Side-chain changes in a minibinder against a NUDIX protein

The target was a NUDIX domain-containing protein from Bacillales.

Target sequence: MMKKLSAGLVLTAGEKFLGCHSTGNWFYDLPKGEVGPDEDPKETCIREAKEETDLDLSEHDLIDIGVFDYNPKKNLHLFLAKVEEFPPVDAMSCSSCFIHPYSKKETMEVDGYNYISFSEKEKFLTKNMAKVLDKVEQIVINKKSGD

Starting binder sequence: QTKEDVVREHLDLFAEVMAEMAEEDAEPFIEEIERIVENAKTLDELYFRLLTMYDNFKRALER

Here is the predicted structure of the unmutated complex.
Amino acid sequence: MMKKLSAGLVLTAGEKFLGCHSTGNWFYDLPKGEVGPDEDPKETCIREAKEETDLDLSEHDLIDIGVFDYNPKKNLHLFLAKVEEFPPVDAMSCSSCFIHPYSKKETMEVDGYNYISFSEKEKFLTKNMAKVLDKVEQIVINKKSGD
Amino acid sequence: QTKEDVVREHLDLFAEVMAEMAEEDAEPFIEEIERIVENAKTLDELYFRLLTMYDNFKRALER
């Protein structure tokens, strides 16, 4: 069976990237989600960023940085958003929610935000995501050099 | 029924999740289970927290 595809955002000013705290877990994640049946991956990236962070990237110059092997069931198509100045995290919010099976309460997919250094990513991410961001970091470095 | 018995009842769920993660993430996942076991004050709390952890982790893997 072919792996499913999610699309996600790498928002960076160069040294750090935006992480979204996965509700109830010890780790952060990228803004991301599964590509819908009538979406291309860029549309998914923009939609998930809006849902998970309230950032509107529809007019941003998103750079397609390719598809990565993420876990046994999923590939990840990532888009790079370069900024000179980070949006403040206290203006971010998540509107993507689920009903928690035990509390029966509406629960947000994301409950916190942090700008995480590429050099410290293994402290914040799962190894699956850290391996992806090792490759992304190289791409970000190359883009800085003007290639 | 002991805390160990409760954990043992959930081994199939844990195996399902661990099969979908990088091998290196198994250790922190197991450490989280051990932390929950250590901190739970009742078997009902243990059961609730283990299922909650499983659900939260599985959601994150599927995003």

All the structures and binding effects described here were computed, not measured.

The first step changed binder Asp25 to Ser, in helix 2. Against the template (the best design so far, here the starting one), the variant tied on predicted affinity and was not kept. Asp25 had rested against target Thr126 and Lys127 and hydrogen-bonded to the backbone of Lys127 and Asn128, whereas the shorter serine only grazed Lys127. Binder Glu24 took over the Thr126 contact and both hydrogen bonds, so a neighbouring carboxylate probably covered for the missing one.

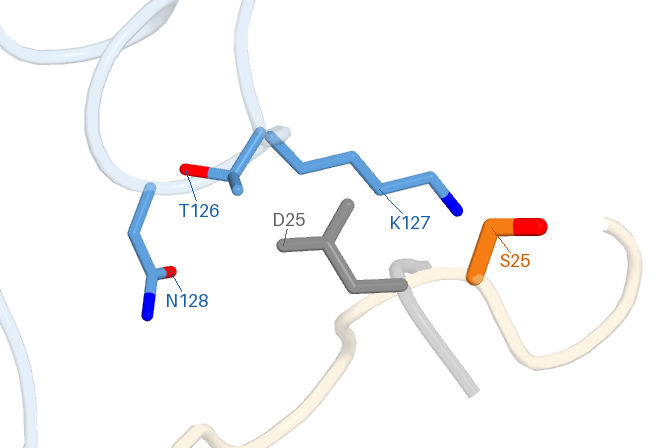
Binder Asp25 to Ser, with the old side chain in gray, the new one in orange, and target Thr126, Lys127 and Asn128 in blue. Throughout, dashed lines are the polar contacts of just the one model drawn; the discussion ignores those that don't recur across predictions.

Once binder Phe57 in helix 3 was changed to Met, the predicted interaction was greatly strengthened, and this became the template. Phenylalanine had lain against target Phe27, with its backbone hydrogen-bonded to target Asn25. Methionine gave up that bond but touched both Trp26 and Phe27 of the target, suggesting that its flexible, nonpolar chain fitted these rings better. Elsewhere, binder Ala22 traded its hydrogen bond to target Asn128 for packing, binder Glu24 settled against target Asn128 and Lys131, and binder Glu20 lost its salt bridge to target Lys73.

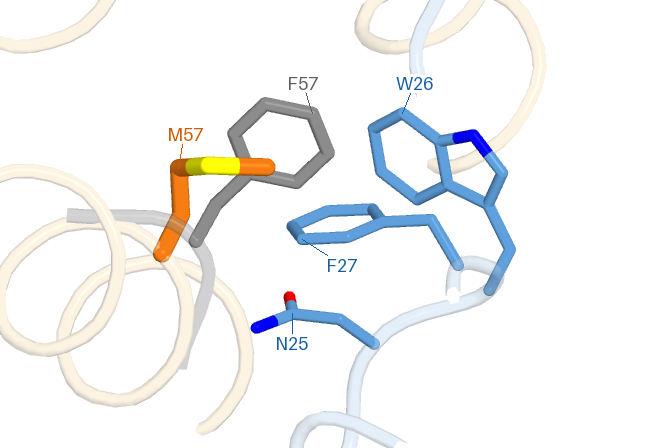
Binder Phe57 to Met, with target Asn25, Trp26 and Phe27.

When binder Asp25 to Ser was tried on the Met57 template, recognition of the target was predicted to deteriorate, so Asp25 stayed. Serine again lost the hydrogen bonds to the backbone of target Lys127 and Asn128, but this time binder Glu24 did not replace them, which may explain the different result. Binder Glu20 regained its salt bridge to target Lys73, although binder Glu20, Ala22 and Glu24 each lost some packing.

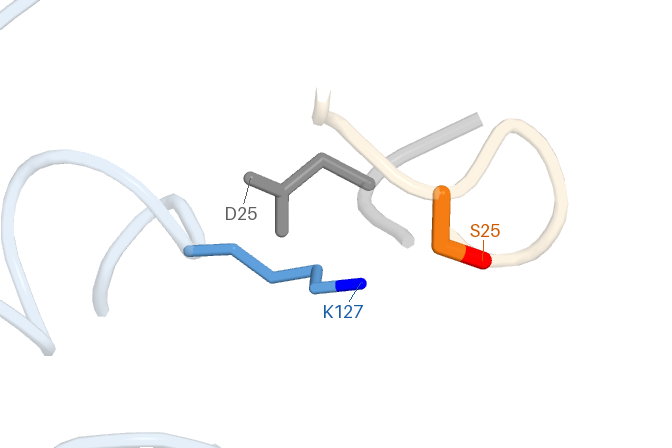
Binder Asp25 to Ser beside target Lys127, with the old binder laid onto the new pose.

The next step, binder Tyr47 to Arg in helix 3, came out level with the template in the predictions and was dropped. Neither side chain held a lasting contact with the target, so swapping an aromatic ring for a positive charge presumably had little to act on.

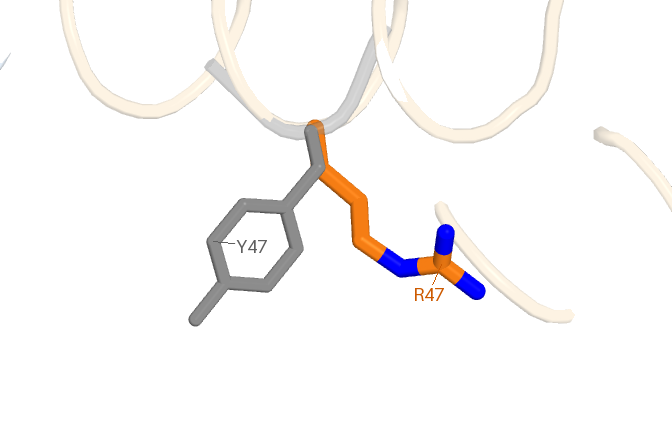
Binder Tyr47 to Arg, with no target residue near enough to draw.

For binder Pro28 to Arg in helix 2, the prediction was stronger binding, and the change joined Met57 in the template. Both residues leaned on target Trp26. Arginine can lay its long chain and charged tip across an indole, and removing proline can relax a helix, but either explanation is an inference. Binder Glu20 also recovered its salt bridge to target Lys73, and the backbones of binder Glu20 and Ala22 hydrogen-bonded to target Asn128, while binder Ala22 and Glu24 lost packing in that area.

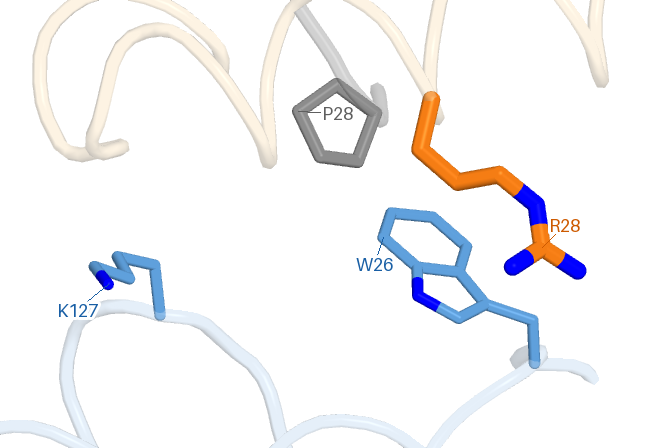
Binder Pro28 to Arg, with target Trp26 and Lys127.

Against this template, binder Phe48 to Glu in helix 3 tied on computed affinity and was not carried forward. Phe48 had no stable target contact in that model. Glutamate touched target His100, bonded to it through the binder backbone, and hydrogen-bonded to target Ser103. Binder Asp44 and Tyr47 also reached target Tyr102. However, binder Leu51 left that tyrosine, and the bonds from binder Glu20 and Ala22 to target Asn128 disappeared, so gains and losses may have cancelled.

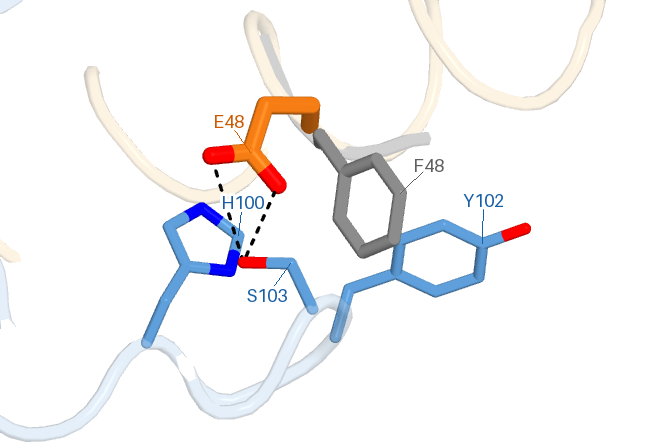
Binder Phe48 to Glu near target His100, Tyr102 and Ser103, with the old binder laid onto the new pose.

Once binder Met57 was changed to Trp, the modelled interaction was strengthened, and the template now carried Arg28 and Trp57. Methionine had touched target Trp26 and Phe27, while tryptophan kept Phe27 and reached target Thr126 in place of Trp26. Binder Asn56 and Arg59 gained hydrogen bonds to the backbone of target Gly24 and Thr23, respectively. In exchange, binder Ala22 and Asp25 lost their bonds to target Asn128, and binder Phe29 came off target Trp26. Both residues that beat phenylalanine here packed against something beyond Phe27, so reach probably mattered more than aromatic character.

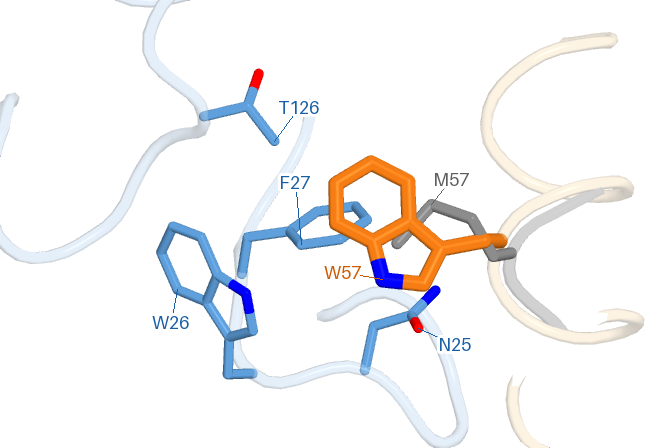
Binder Met57 to Trp, with target Asn25, Trp26, Phe27 and Thr126.

With binder Glu24 changed to Asp in helix 2, recognition was expected to continue about unaltered, and the template kept Glu24. Both acids sat against target Lys127. Shortening the side chain preserved the charge and the contact, so the extra length apparently contributed little.

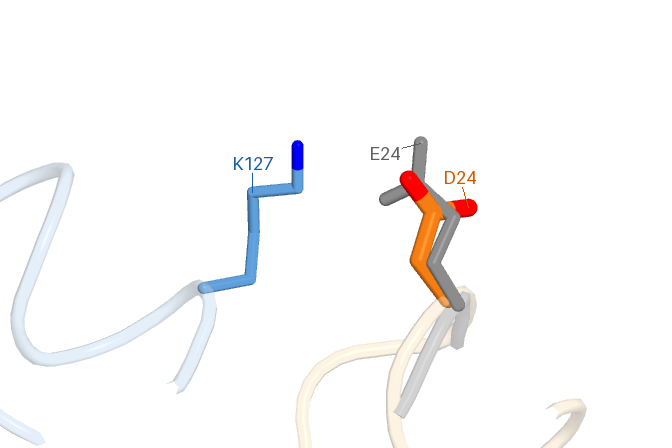
Binder Glu24 to Asp, with target Lys127.

Binder Asp25 to Leu came out far behind the template in predicted binding and was discarded. Aspartate had nestled against target Thr126 and Lys127 and hydrogen-bonded to the Lys127 backbone. Leucine, whose side chain cannot hydrogen-bond, touched target Trp26 instead. Binder Glu20 lost its bond to target Asn128, binder Ala22 left target Lys127, and binder Asn56 switched its hydrogen bond from target Gly24 to His100. The likely reading is that the carboxylate anchored this part of the interface, and a greasy contact nearby was no substitute.

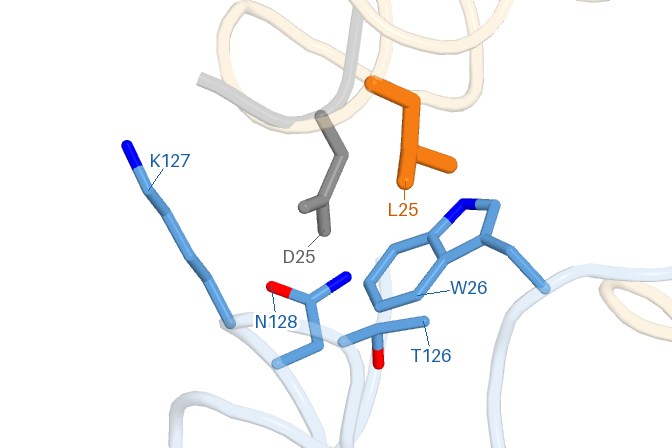
Binder Asp25 to Leu, with target Trp26, Thr126, Lys127 and Asn128.

For Arg63 to Lys, at the binder's C-terminus, the prediction was essentially unchanged binding, so Arg63 remained. Arginine had formed salt bridges with target Asp29 and Glu52 and hydrogen bonds to the backbone of target Leu30 and Lys32. Lysine kept only the Glu52 bridge from that set, while its own backbone still bonded to target Ser6, Lys32 and Lys74. It also avoided arginine's close approach to the positive charge of target Lys32, which may have offset the losses.

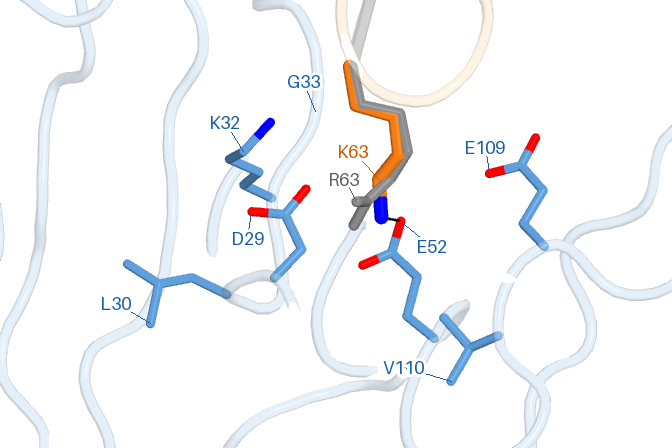
Binder Arg63 to Lys, with target residues including Asp29, Leu30, Lys32 and Glu52.

Against the template, binder Glu20 to Leu in helix 1 tied on predicted affinity and was set aside. Leucine gave up the salt bridge to target Lys73 but still lay against that residue, added contact with target Pro72, and kept the backbone hydrogen bond to target Asn128. Extra nonpolar contact may have replaced the charge pair, or the pair may have been worth little.

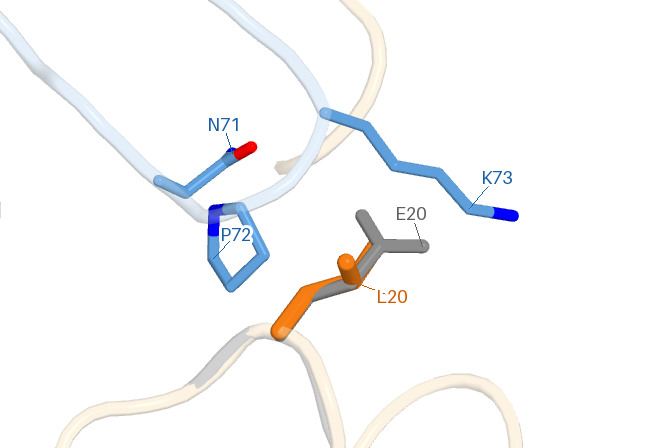
Binder Glu20 to Leu, with target Asn71, Pro72 and Lys73.

Once binder Ala19 in helix 1 was changed to Thr, the computed interaction was preserved, and the template stayed as it was. Both residues merely brushed target Pro72, and threonine's added hydroxyl and methyl groups found no new partner on the target.

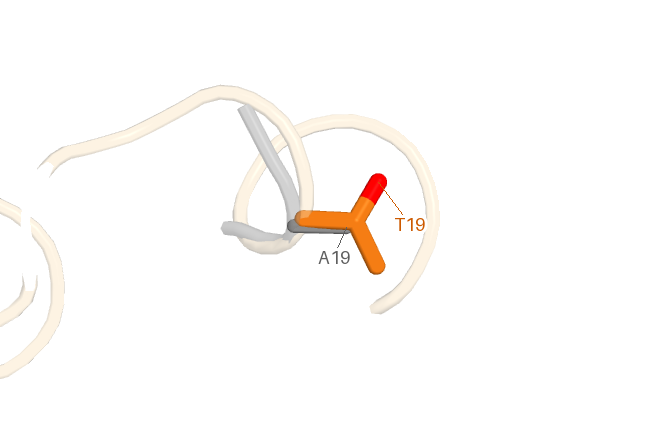
Binder Ala19 to Thr, with no target residue near enough to draw.

With binder Glu62 changed to Gln at the end of helix 3, recognition was predicted to stay much the same, and the change was not adopted. The hydrogen bond to target Lys74 came from the binder backbone in both versions, which probably explains why the negative charge was dispensable.

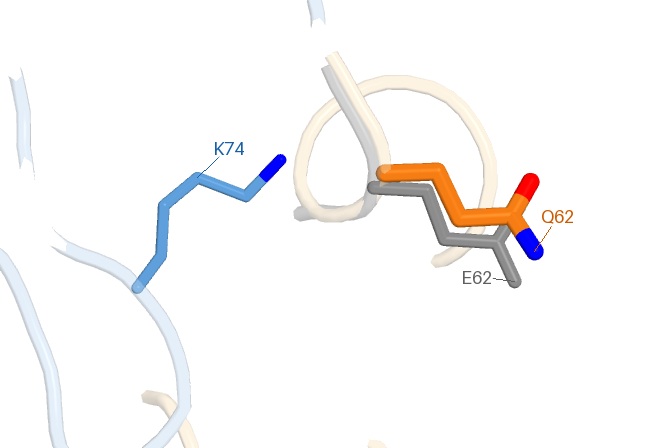
Binder Glu62 to Gln, with target Lys74.

Binder Ala22 to Ser, in the loop between helices 1 and 2, came out level with the template in modelled binding, so Ala22 stayed. Serine sat against target Lys127 just as alanine had. Binder Glu24 gained a salt bridge to that lysine, with no evident benefit.

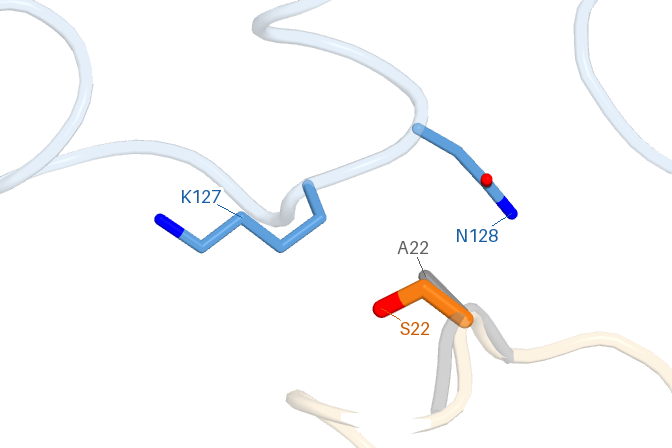
Binder Ala22 to Ser, with target Lys127 and Asn128.

For binder Ala22 to Leu, the prediction was weaker binding, and the change was rejected. Leucine extended the contact from target Lys127 to Asn128 and Lys131, but the backbone of binder Glu20 lost its hydrogen bond to target Asn128. Since alanine and serine were both tolerated, the bulkier side chain may have pushed this loop out of position despite touching more of the target.

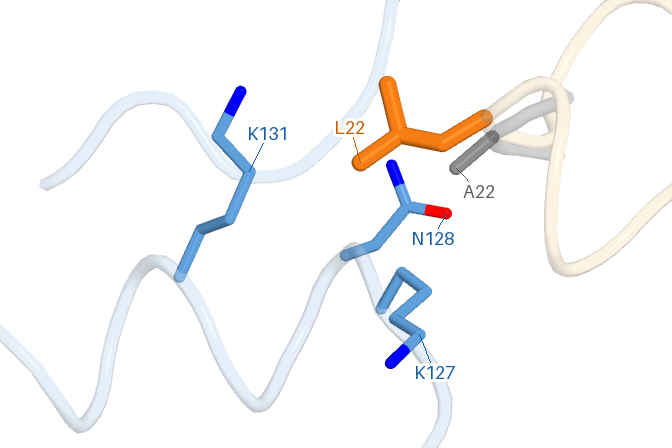
Binder Ala22 to Leu, with target Lys127, Asn128 and Lys131.

Against the template, binder Glu62 to Lys tied on predicted affinity and was not kept. The backbone hydrogen bond to target Lys74 survived the charge reversal, although binder Glu20 lost its salt bridge to target Lys73. With acidic, neutral and basic residues faring alike, position 62 seemed to contribute mainly through its backbone.

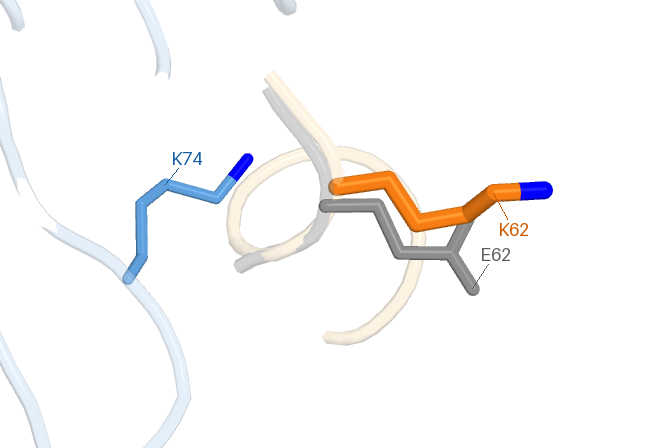
Binder Glu62 to Lys, with target Lys74.

The best design overall carried Pro28 to Arg and Phe57 to Trp, the latter by way of Met. It was predicted to bind far better than the starting design, and its interface was modelled with confidence.

Final binder sequence: QTKEDVVREHLDLFAEVMAEMAEEDAERFIEEIERIVENAKTLDELYFRLLTMYDNWKRALER

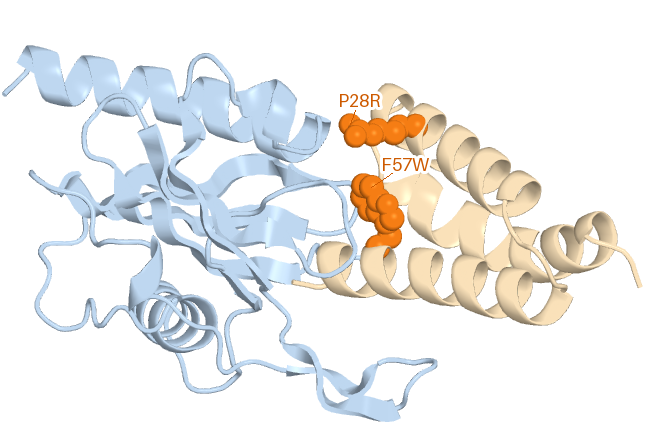
The whole final complex, with the target in pale blue, the binder in pale orange, and the side chains that differ from the start as orange spheres.

Taken together, the predictions favored a far-reaching hydrophobic side chain at binder position 57, covering target Phe27 and a neighbouring surface. Tryptophan beat methionine, which beat phenylalanine. At binder position 28 they favored arginine over proline against target Trp26. At binder position 25 they favored aspartate, hydrogen-bonded to the target backbone at Lys127. Leucine was very costly there, and serine held level only when binder Glu24 took over the bonds. Binder position 22 did best with a small residue, either alanine or serine.

The rest of the modelled interface ran largely along binder helix 3, where Asp55, Asn56, Arg59 and Ala60 met the target around Thr23 to Phe27, Phe98 and Pro101. Those positions were never varied, so their preferences remain unknown. Binder position 63 accepted either arginine or lysine opposite target Glu52, and binder positions 19, 20, 24, 47, 48 and 62 tolerated the changes tried. What the predictions argued against was adding bulk at binder position 22 and leaving the target backbone at Lys127 without a carboxylate partner.